A two-helix minibinder against Prevotella GldH

The starting design is a 63-residue minibinder that lays two helices across the strands and neighbouring loops of GldH, a gliding motility-associated lipoprotein from Prevotella. All structures here are modelled, and every verdict on binding is a prediction drawn from them, not a measurement.

Target sequence: MLILMAAQLVLTGCSRQTVYSHYENIGTEGWERRDSVAYVVPVRKGGTFEEEVGIRSTRIYPYMNIALIVSQEAQPSGAHRQDTVYMNLTDEKGHGEGEGVSYRQLTAPVSRIQLQDGDTLRVSIRHYMHRENLPGIKDVGFSMTRADEG

Starting design: SEEEDMEEVKEIYEEFMEFARKQIAENEKIGSPAAKAEIARLRQQMELVRAIYEDQMRVFKAQ

A model of the two together, with the target as the first chain:
């Protein structure tokens, strides 16, 4: 059964270990500034994690940049923080996705966070643009990678 | 309305600044090297948020 052995060919070494990655769709009606996108991350084994946010935008997105506010709270440890992430979209390469649709995908670092065994991390992301209803954002993502393994 | 949008943008700015000031004060009480690094990070964040806020206010005034 060589397939089982081939399925275990894990490229180990210096690759970073992502422990959470999720993109949440924004409705076609737009992204209201007061509507936070939420993520719930159970943390079995604690440690130090590097965090990123991501966006995918469409051609109708009207700005050359985007500001996001990322709020996080870990329970039961009680860690909490708030970070603002600014992205310049002129430095990103476009990505095709689906028929006749072109999306631009960009990621940016948020922070490094220390979490304890058994924490649940609650993350919320909202935009901080002057326009309350922000058009042209397809989805918003959050990811965590264990820092000590990369 | 545009005036409601300006007020919400201002409220978010003020909430962020209040949060940052409180966190700086807590870390000043701790005084460890990690706490000092967190203070520096928070100050950089306050500068970034202020710059974004000022840019948003400029856009509102141009309308």
């Amino acid at each position: 059964m060589l397939i089982l052995m081939a399925a275990q060919l894990v490229l180990t070494g210096c690759s970073r270990q992502t422990v959470y990655s999720h993109y949440e769709n924004i409705g076609t009606e737009g992204w209201e500034r007061r509507d936070s996108v939420a993520y719930v991350v159970p943390v079995r084994k604690g440690g130090t994690f590097e965090e990123e946010v991501g966006i995918r935008s469409t051609r109708i997105y009207p700005y050359m940049n985007i500001a996001l506010i990322v709020s996080q709270e870990a329970q039961p440890s009680g860690a909490h923080r708030q970070d603002t992430v600014y992205m310049n979209l002129t430095d990103e390469k476009g990505h095709g996705e689906g028929e006749g649709v072109s999306y631009r995908q960009l990621t940016a670092p948020v922070s490094r966070i220390q979490l304890q065994d058994g924490d649940t991390l609650r993350v919320s992301i909202r935009h901080y643009m002057h326009r309350e209803n922000l058009p042209g954002i397809k989805d918003v993502g959050f990811s965590m990678t264990r820092a000590d393994e990369g | 309305s545009e005036e409601e949008d300006m007020e919400e943008v201002k409220e978010i700015y003020e909430e962020f600044m209040e949060f940052a000031r409180k966190q700086i004060a807590e870390n000043e009480k701790i005084g460890s090297p990690a706490a000092k690094a967190e203070i520096a990070r928070l100050r950089q964040q306050m500068e970034l948020v202020r710059a974004i806020y000022e840019d948003q206010m400029r856009v509102f005034k141009a309308q």

On binder helix 1, D5 and E8 form salt bridges with target R33, V9 and I12 lie against target Y128, and F16 and F19 meet the target strand around Q82. Helix 2 runs from binder R41, paired with target D83, past binder Q45, V49 and I52, which cover target T84, Y86, A67 and Y128. Near its end, binder Q56, V59 and F60 gather around H130 in a target loop.

1. The Q56K variant's engagement with the target likely fades sharply. Binder Q56 hydrogen-bonds to the backbone of target Y128 and H130 and to the H130 side chain, while resting against M129 and H130. With lysine, the binder cannot be placed reliably. A glutamine amide both donates and accepts hydrogen bonds, whereas lysine only donates and adds a charge, which may explain the loss.

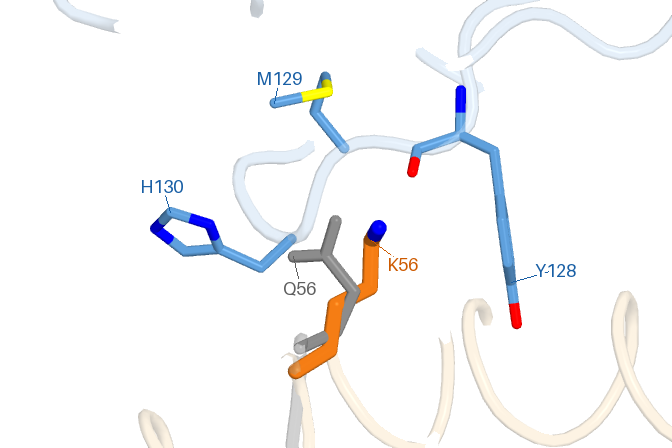
Q56K laid onto the earlier pose, with the old side chain gray, the new one orange, and target Y128, M129 and H130 blue. Dashes in these pictures mark polar contacts in a single prediction; the discussion ignores those that don't recur across predictions.

2. If the binder is given F60R, it will likely bind the target worse. The binder's F60 ring lies against target H130, and the arginine variant has no dependable modelled position. Plausibly a flexible, charged side chain is a poorer partner for the histidine than a flat nonpolar ring. The starting design remains the running best.

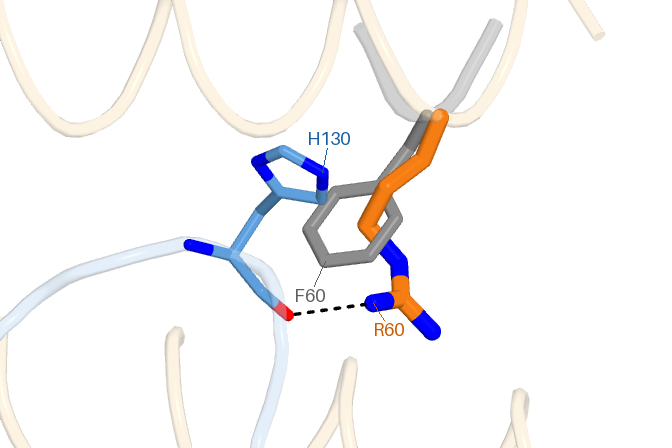
F60R beside target H130.

3. The V9I variant's predicted grip on the target is far tighter than before. Binder V9 touches target Y128 and makes a backbone hydrogen bond to it. Isoleucine keeps both and also reaches target R33 and H130, so its extra methyl group seems to fill space between the loops. Binder I12 loses contact with target R126, and binder F19 with target Q82, apparently at a tolerable cost. V9I is carried forward.

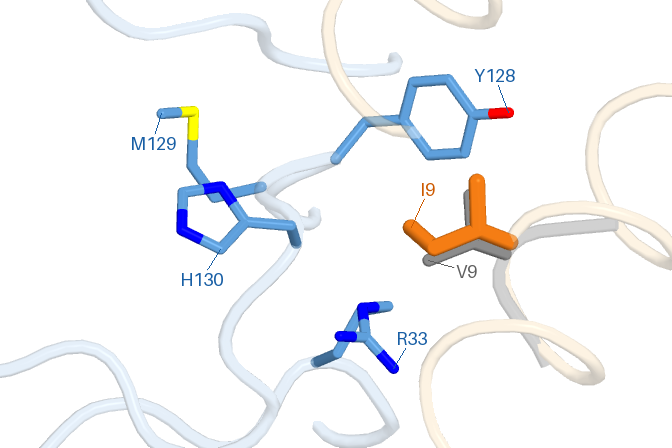
V9I among target R33, Y128, M129 and H130.

4. With R41V in place, the target is expected to be engaged far worse than by the running best. Binder R41 forms a salt bridge with target D83 and leans against the similarly charged target R81. The valine variant yields no trustworthy arrangement, so contacts cannot identify the cause. One possibility is that valine, which branches close to the backbone, sits poorly in this stretch of helix 2.

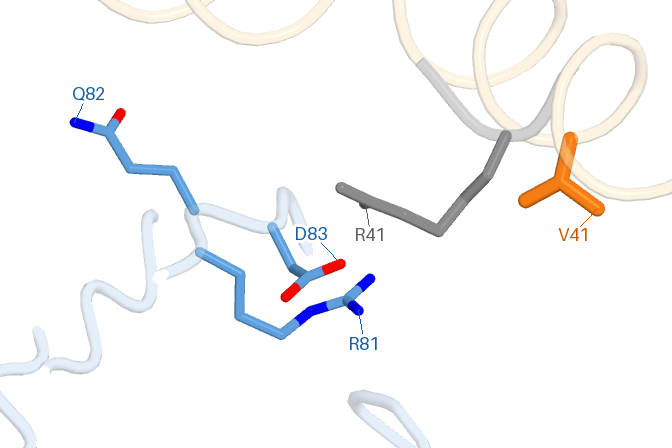
R41V near target R81, Q82 and D83.

5. The I12K variant's engagement with the target likely weakens. Binder I12 offers a nonpolar surface to the ring of target Y128. With lysine that contact is gone, the binder adopts a different pose, and the new positive charge lies near target R33. Lost packing and repulsion could both contribute.

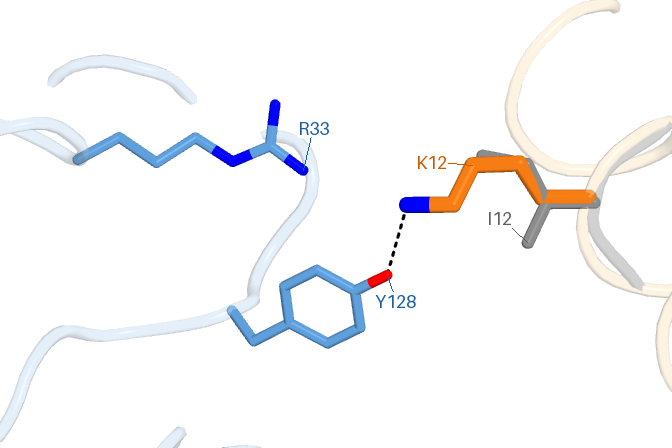
I12K with target R33 and Y128, the old binder laid onto the new pose.

6. If the binder is given F16L, it will likely bind the target far better. Binder F16 contacts target Q82, while leucine keeps that contact and adds the nonpolar target I69. Binder F19 also regains its contact with Q82. The smaller, branched side chain probably settles against these strands more closely than a rigid ring can. F16L joins V9I in the running best.

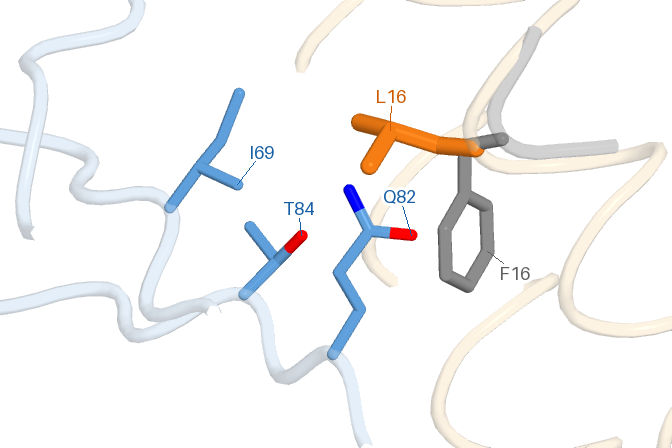
F16L facing target I69, Q82 and T84.

7. The E8D variant's modelled grip is about as tight as before. Binder E8 both rests against target R33 and forms a salt bridge with it. The shorter aspartate keeps the bridge, loses the packing and sits near the negative target E132, while binder D5 gains a hydrogen bond to the E132 backbone. These changes may roughly cancel, and the edit is not kept.

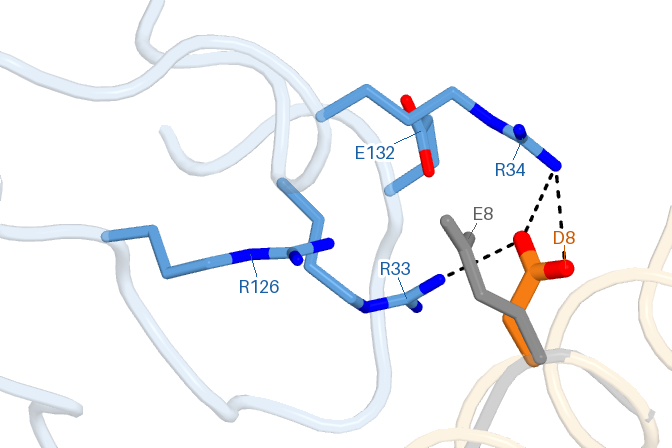
E8D among target R33, R34, R126 and E132.

8. With Q56Y in place, predicted engagement is far worse than for the running best. The hydrogen bonds from binder Q56 to the target's Y128 to H130 loop give way to a complex too uncertain to interpret. Tyrosine can donate and accept hydrogen bonds, but its hydroxyl sits beyond a bulky ring, probably out of position to stand in for the amide.

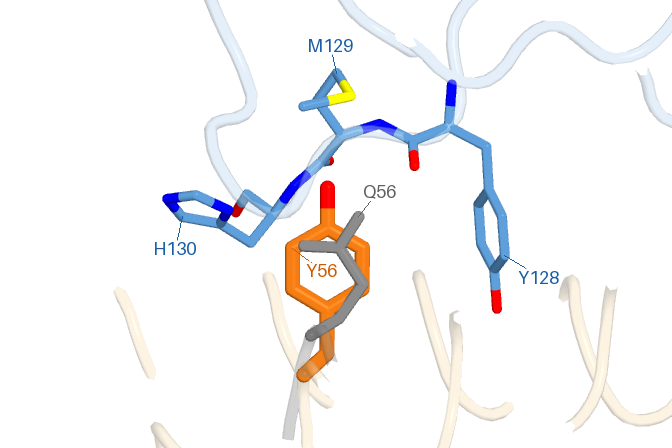
Q56Y laid onto the earlier pose, beside target Y128, M129 and H130.

9. The D5P variant's engagement with the target likely fades. Binder D5 forms a salt bridge with target R33, though it lies near the like charge of target E132. Proline only grazes these residues. Farther off, binder Q56 loses its hydrogen bond to the target Y128 backbone, and binder F60 leaves target H130. Besides removing the charge pair, proline may disturb the start of helix 1 and shift how the binder sits.

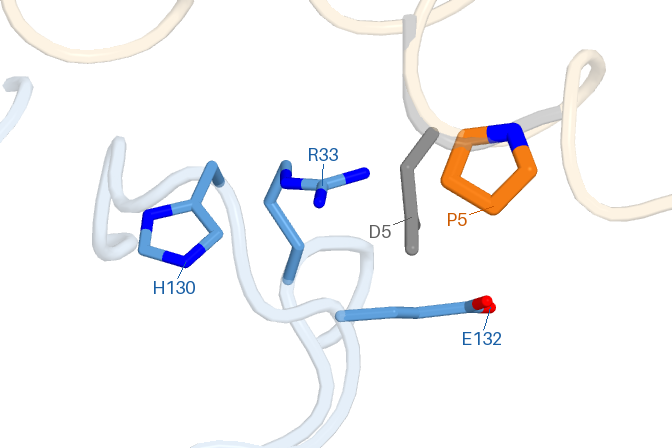
D5P near target R33, H130 and E132.

10. If the binder is given V59Y, it will likely bind the target much as before. Tyrosine preserves the contact that binder V59 makes with target H130 and extends to target Y63. Binder Q56, however, loses its hydrogen bond to the target Y128 backbone, which may offset the added surface. The running best keeps valine.

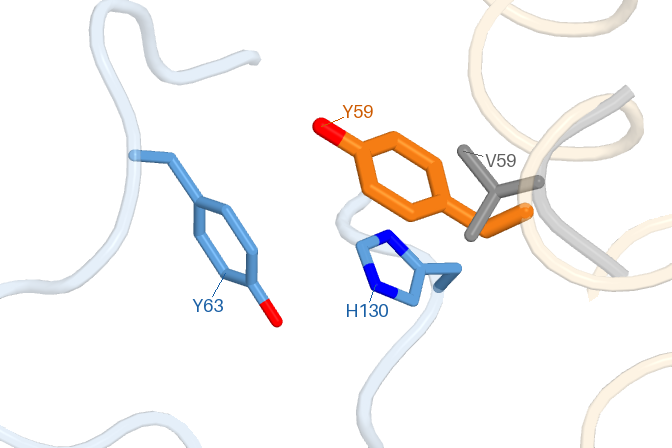
V59Y with target Y63 and H130.

11. The Q45K variant's computed grip is far looser than before. Binder Q45 lies against target D83 and hydrogen-bonds to the backbone of target T84. Lysine keeps that bond but loses the D83 contact, forming no salt bridge despite its opposite charge. Binder L48 gains contact with target Y86, while binder E8 loses its packing against target R33 and binder Q56 its bond to the target H130 side chain. The neutral amide seems to seat the whole interface better.

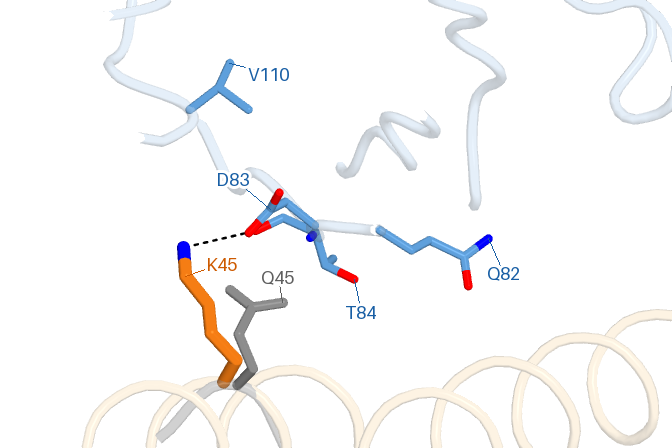
Q45K near target Q82, D83, T84 and V110.

12. With E8Y in place, the target is predicted to be engaged about as well as by the running best. Tyrosine still lies against target R33 but cannot make the salt bridge of binder E8, and binder I9 loses its own R33 contact. Together with E8D, this suggests that either charge pairing or packing against the arginine is enough here. The edit is not kept.

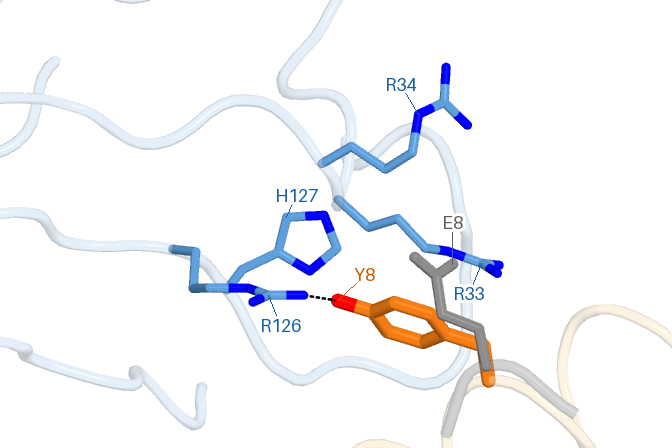
E8Y among target R33, R34, R126 and H127.

13. The Y53W variant's engagement with the target likely falls steeply. Binder Y53 only brushes target Y128, as does tryptophan. Binder E8 gains a salt bridge with target R34 and binder Q63 a hydrogen bond to target H130, while binder Q56 loses its bond to the target Y128 backbone. V59Y loses that same bond without a clear penalty, so the contacts do not explain a drop this large.

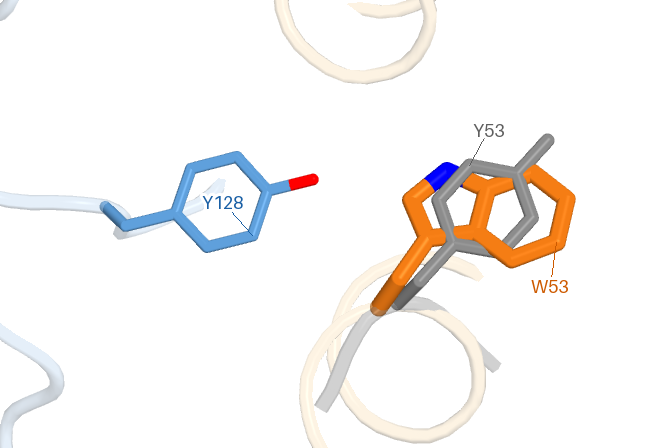
Y53W beside target Y128.

14. If the binder is given E47A, it will likely bind the target about the same. Neither glutamate nor alanine at this helix 2 position has a lasting contact with the target, and both suit a helix, which probably accounts for the tolerance. Binder I9 loses contact with target H130 without evident cost. The running best keeps E47.

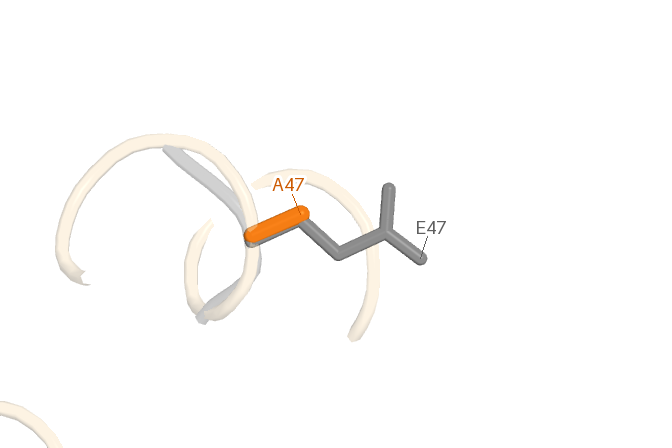
E47A, with no target residue close enough to be drawn.

15. The L16Y variant's predicted grip is far looser than before. Binder L16 touches target I69 and Q82, but tyrosine retains only Q82, and binder F19 loses its contact with that residue. This is the pattern seen with phenylalanine at position 16, supporting the inference that an aromatic ring fits this spot less well than leucine.

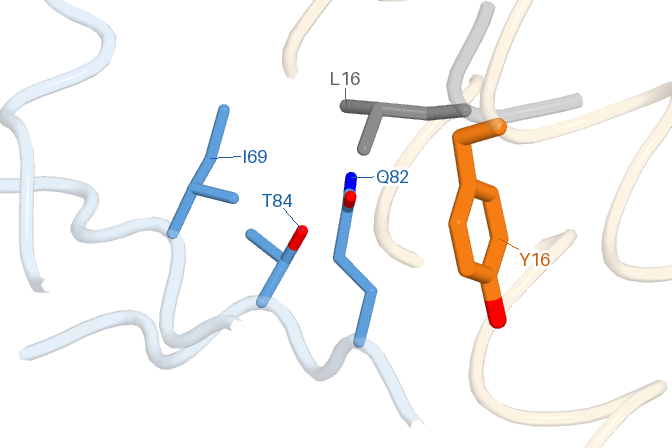
L16Y facing target I69, Q82 and T84.

16. With Q56F in place, the target is expected to be engaged far worse than by the running best. Phenylalanine's side chain can make none of the hydrogen bonds that binder Q56 forms with target Y128 and H130, and no reliable placement emerges. With lysine and tyrosine faring similarly, the loop appears to need both the size and the bonding pattern of glutamine.

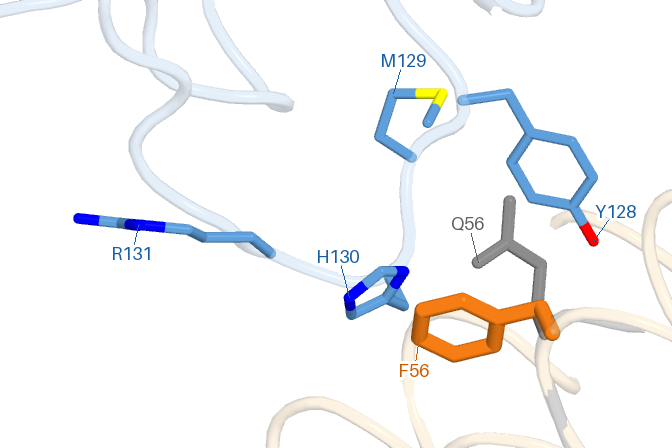
Q56F laid onto the earlier pose, beside target Y128, M129, H130 and R131.

17. The R41A variant's engagement with the target likely remains steady. Alanine makes no persistent target contact, so the salt bridge from binder R41 to target D83 disappears, along with the close approach of like charges at target R81. Binder E38 now pairs with R81, perhaps compensating. Since the D83 bridge is dispensable here, the large predicted loss with R41V more probably reflects valine's shape or weaker helix preference. The edit is not kept.

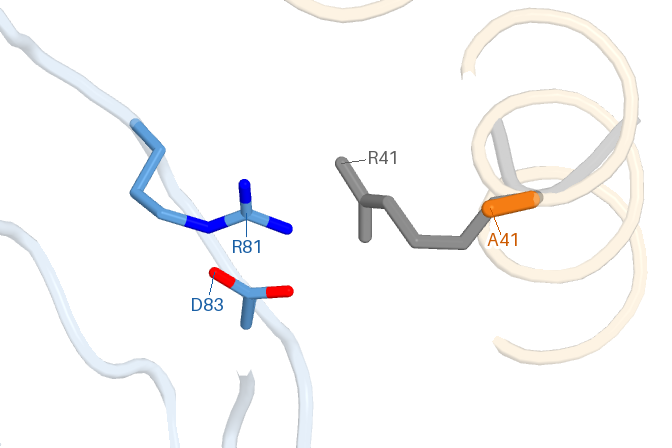
R41A near target R81 and D83.

The best design overall is V9I/F16L, which is predicted to bind far better than the start and has a confidently modelled interface.

Final design: SEEEDMEEIKEIYEELMEFARKQIAENEKIGSPAAKAEIARLRQQMELVRAIYEDQMRVFKAQ

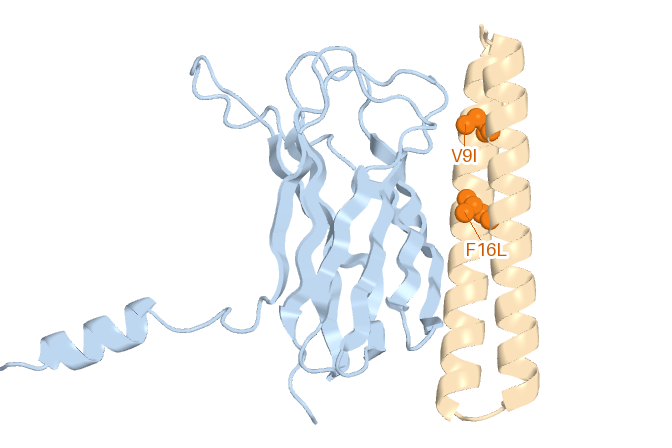
The whole final complex, with the target pale blue, the binder pale orange and the V9I/F16L side chains as orange spheres.

On helix 1, the predictions favor closely fitting aliphatic side chains: isoleucine at binder position 9 among target R33, Y128 and H130, isoleucine at 12 against target Y128, and leucine at 16 against target I69 and Q82. They disfavor lysine at 12 and phenylalanine or tyrosine at 16. Near target R33, aspartate is preferred to proline at binder position 5, while position 8 accepts glutamate, aspartate or tyrosine.

On helix 2, they favor glutamines that hydrogen-bond to the target's backbone, with binder Q45 at target T84 and binder Q56 at target Y128 and H130. Lysine at either position, or an aromatic ring at 56, carries a large predicted cost. Binder F60 suits target H130 better than arginine does, and binder Y53 is best not enlarged to tryptophan, however slight its contact. There is room for alanine at binder positions 41 and 47 and for tyrosine at 59, each tried singly, but valine at 41 is one to avoid. Overall, the predictions favor a snug nonpolar fit and well-placed amides over extra bulk or added positive charge.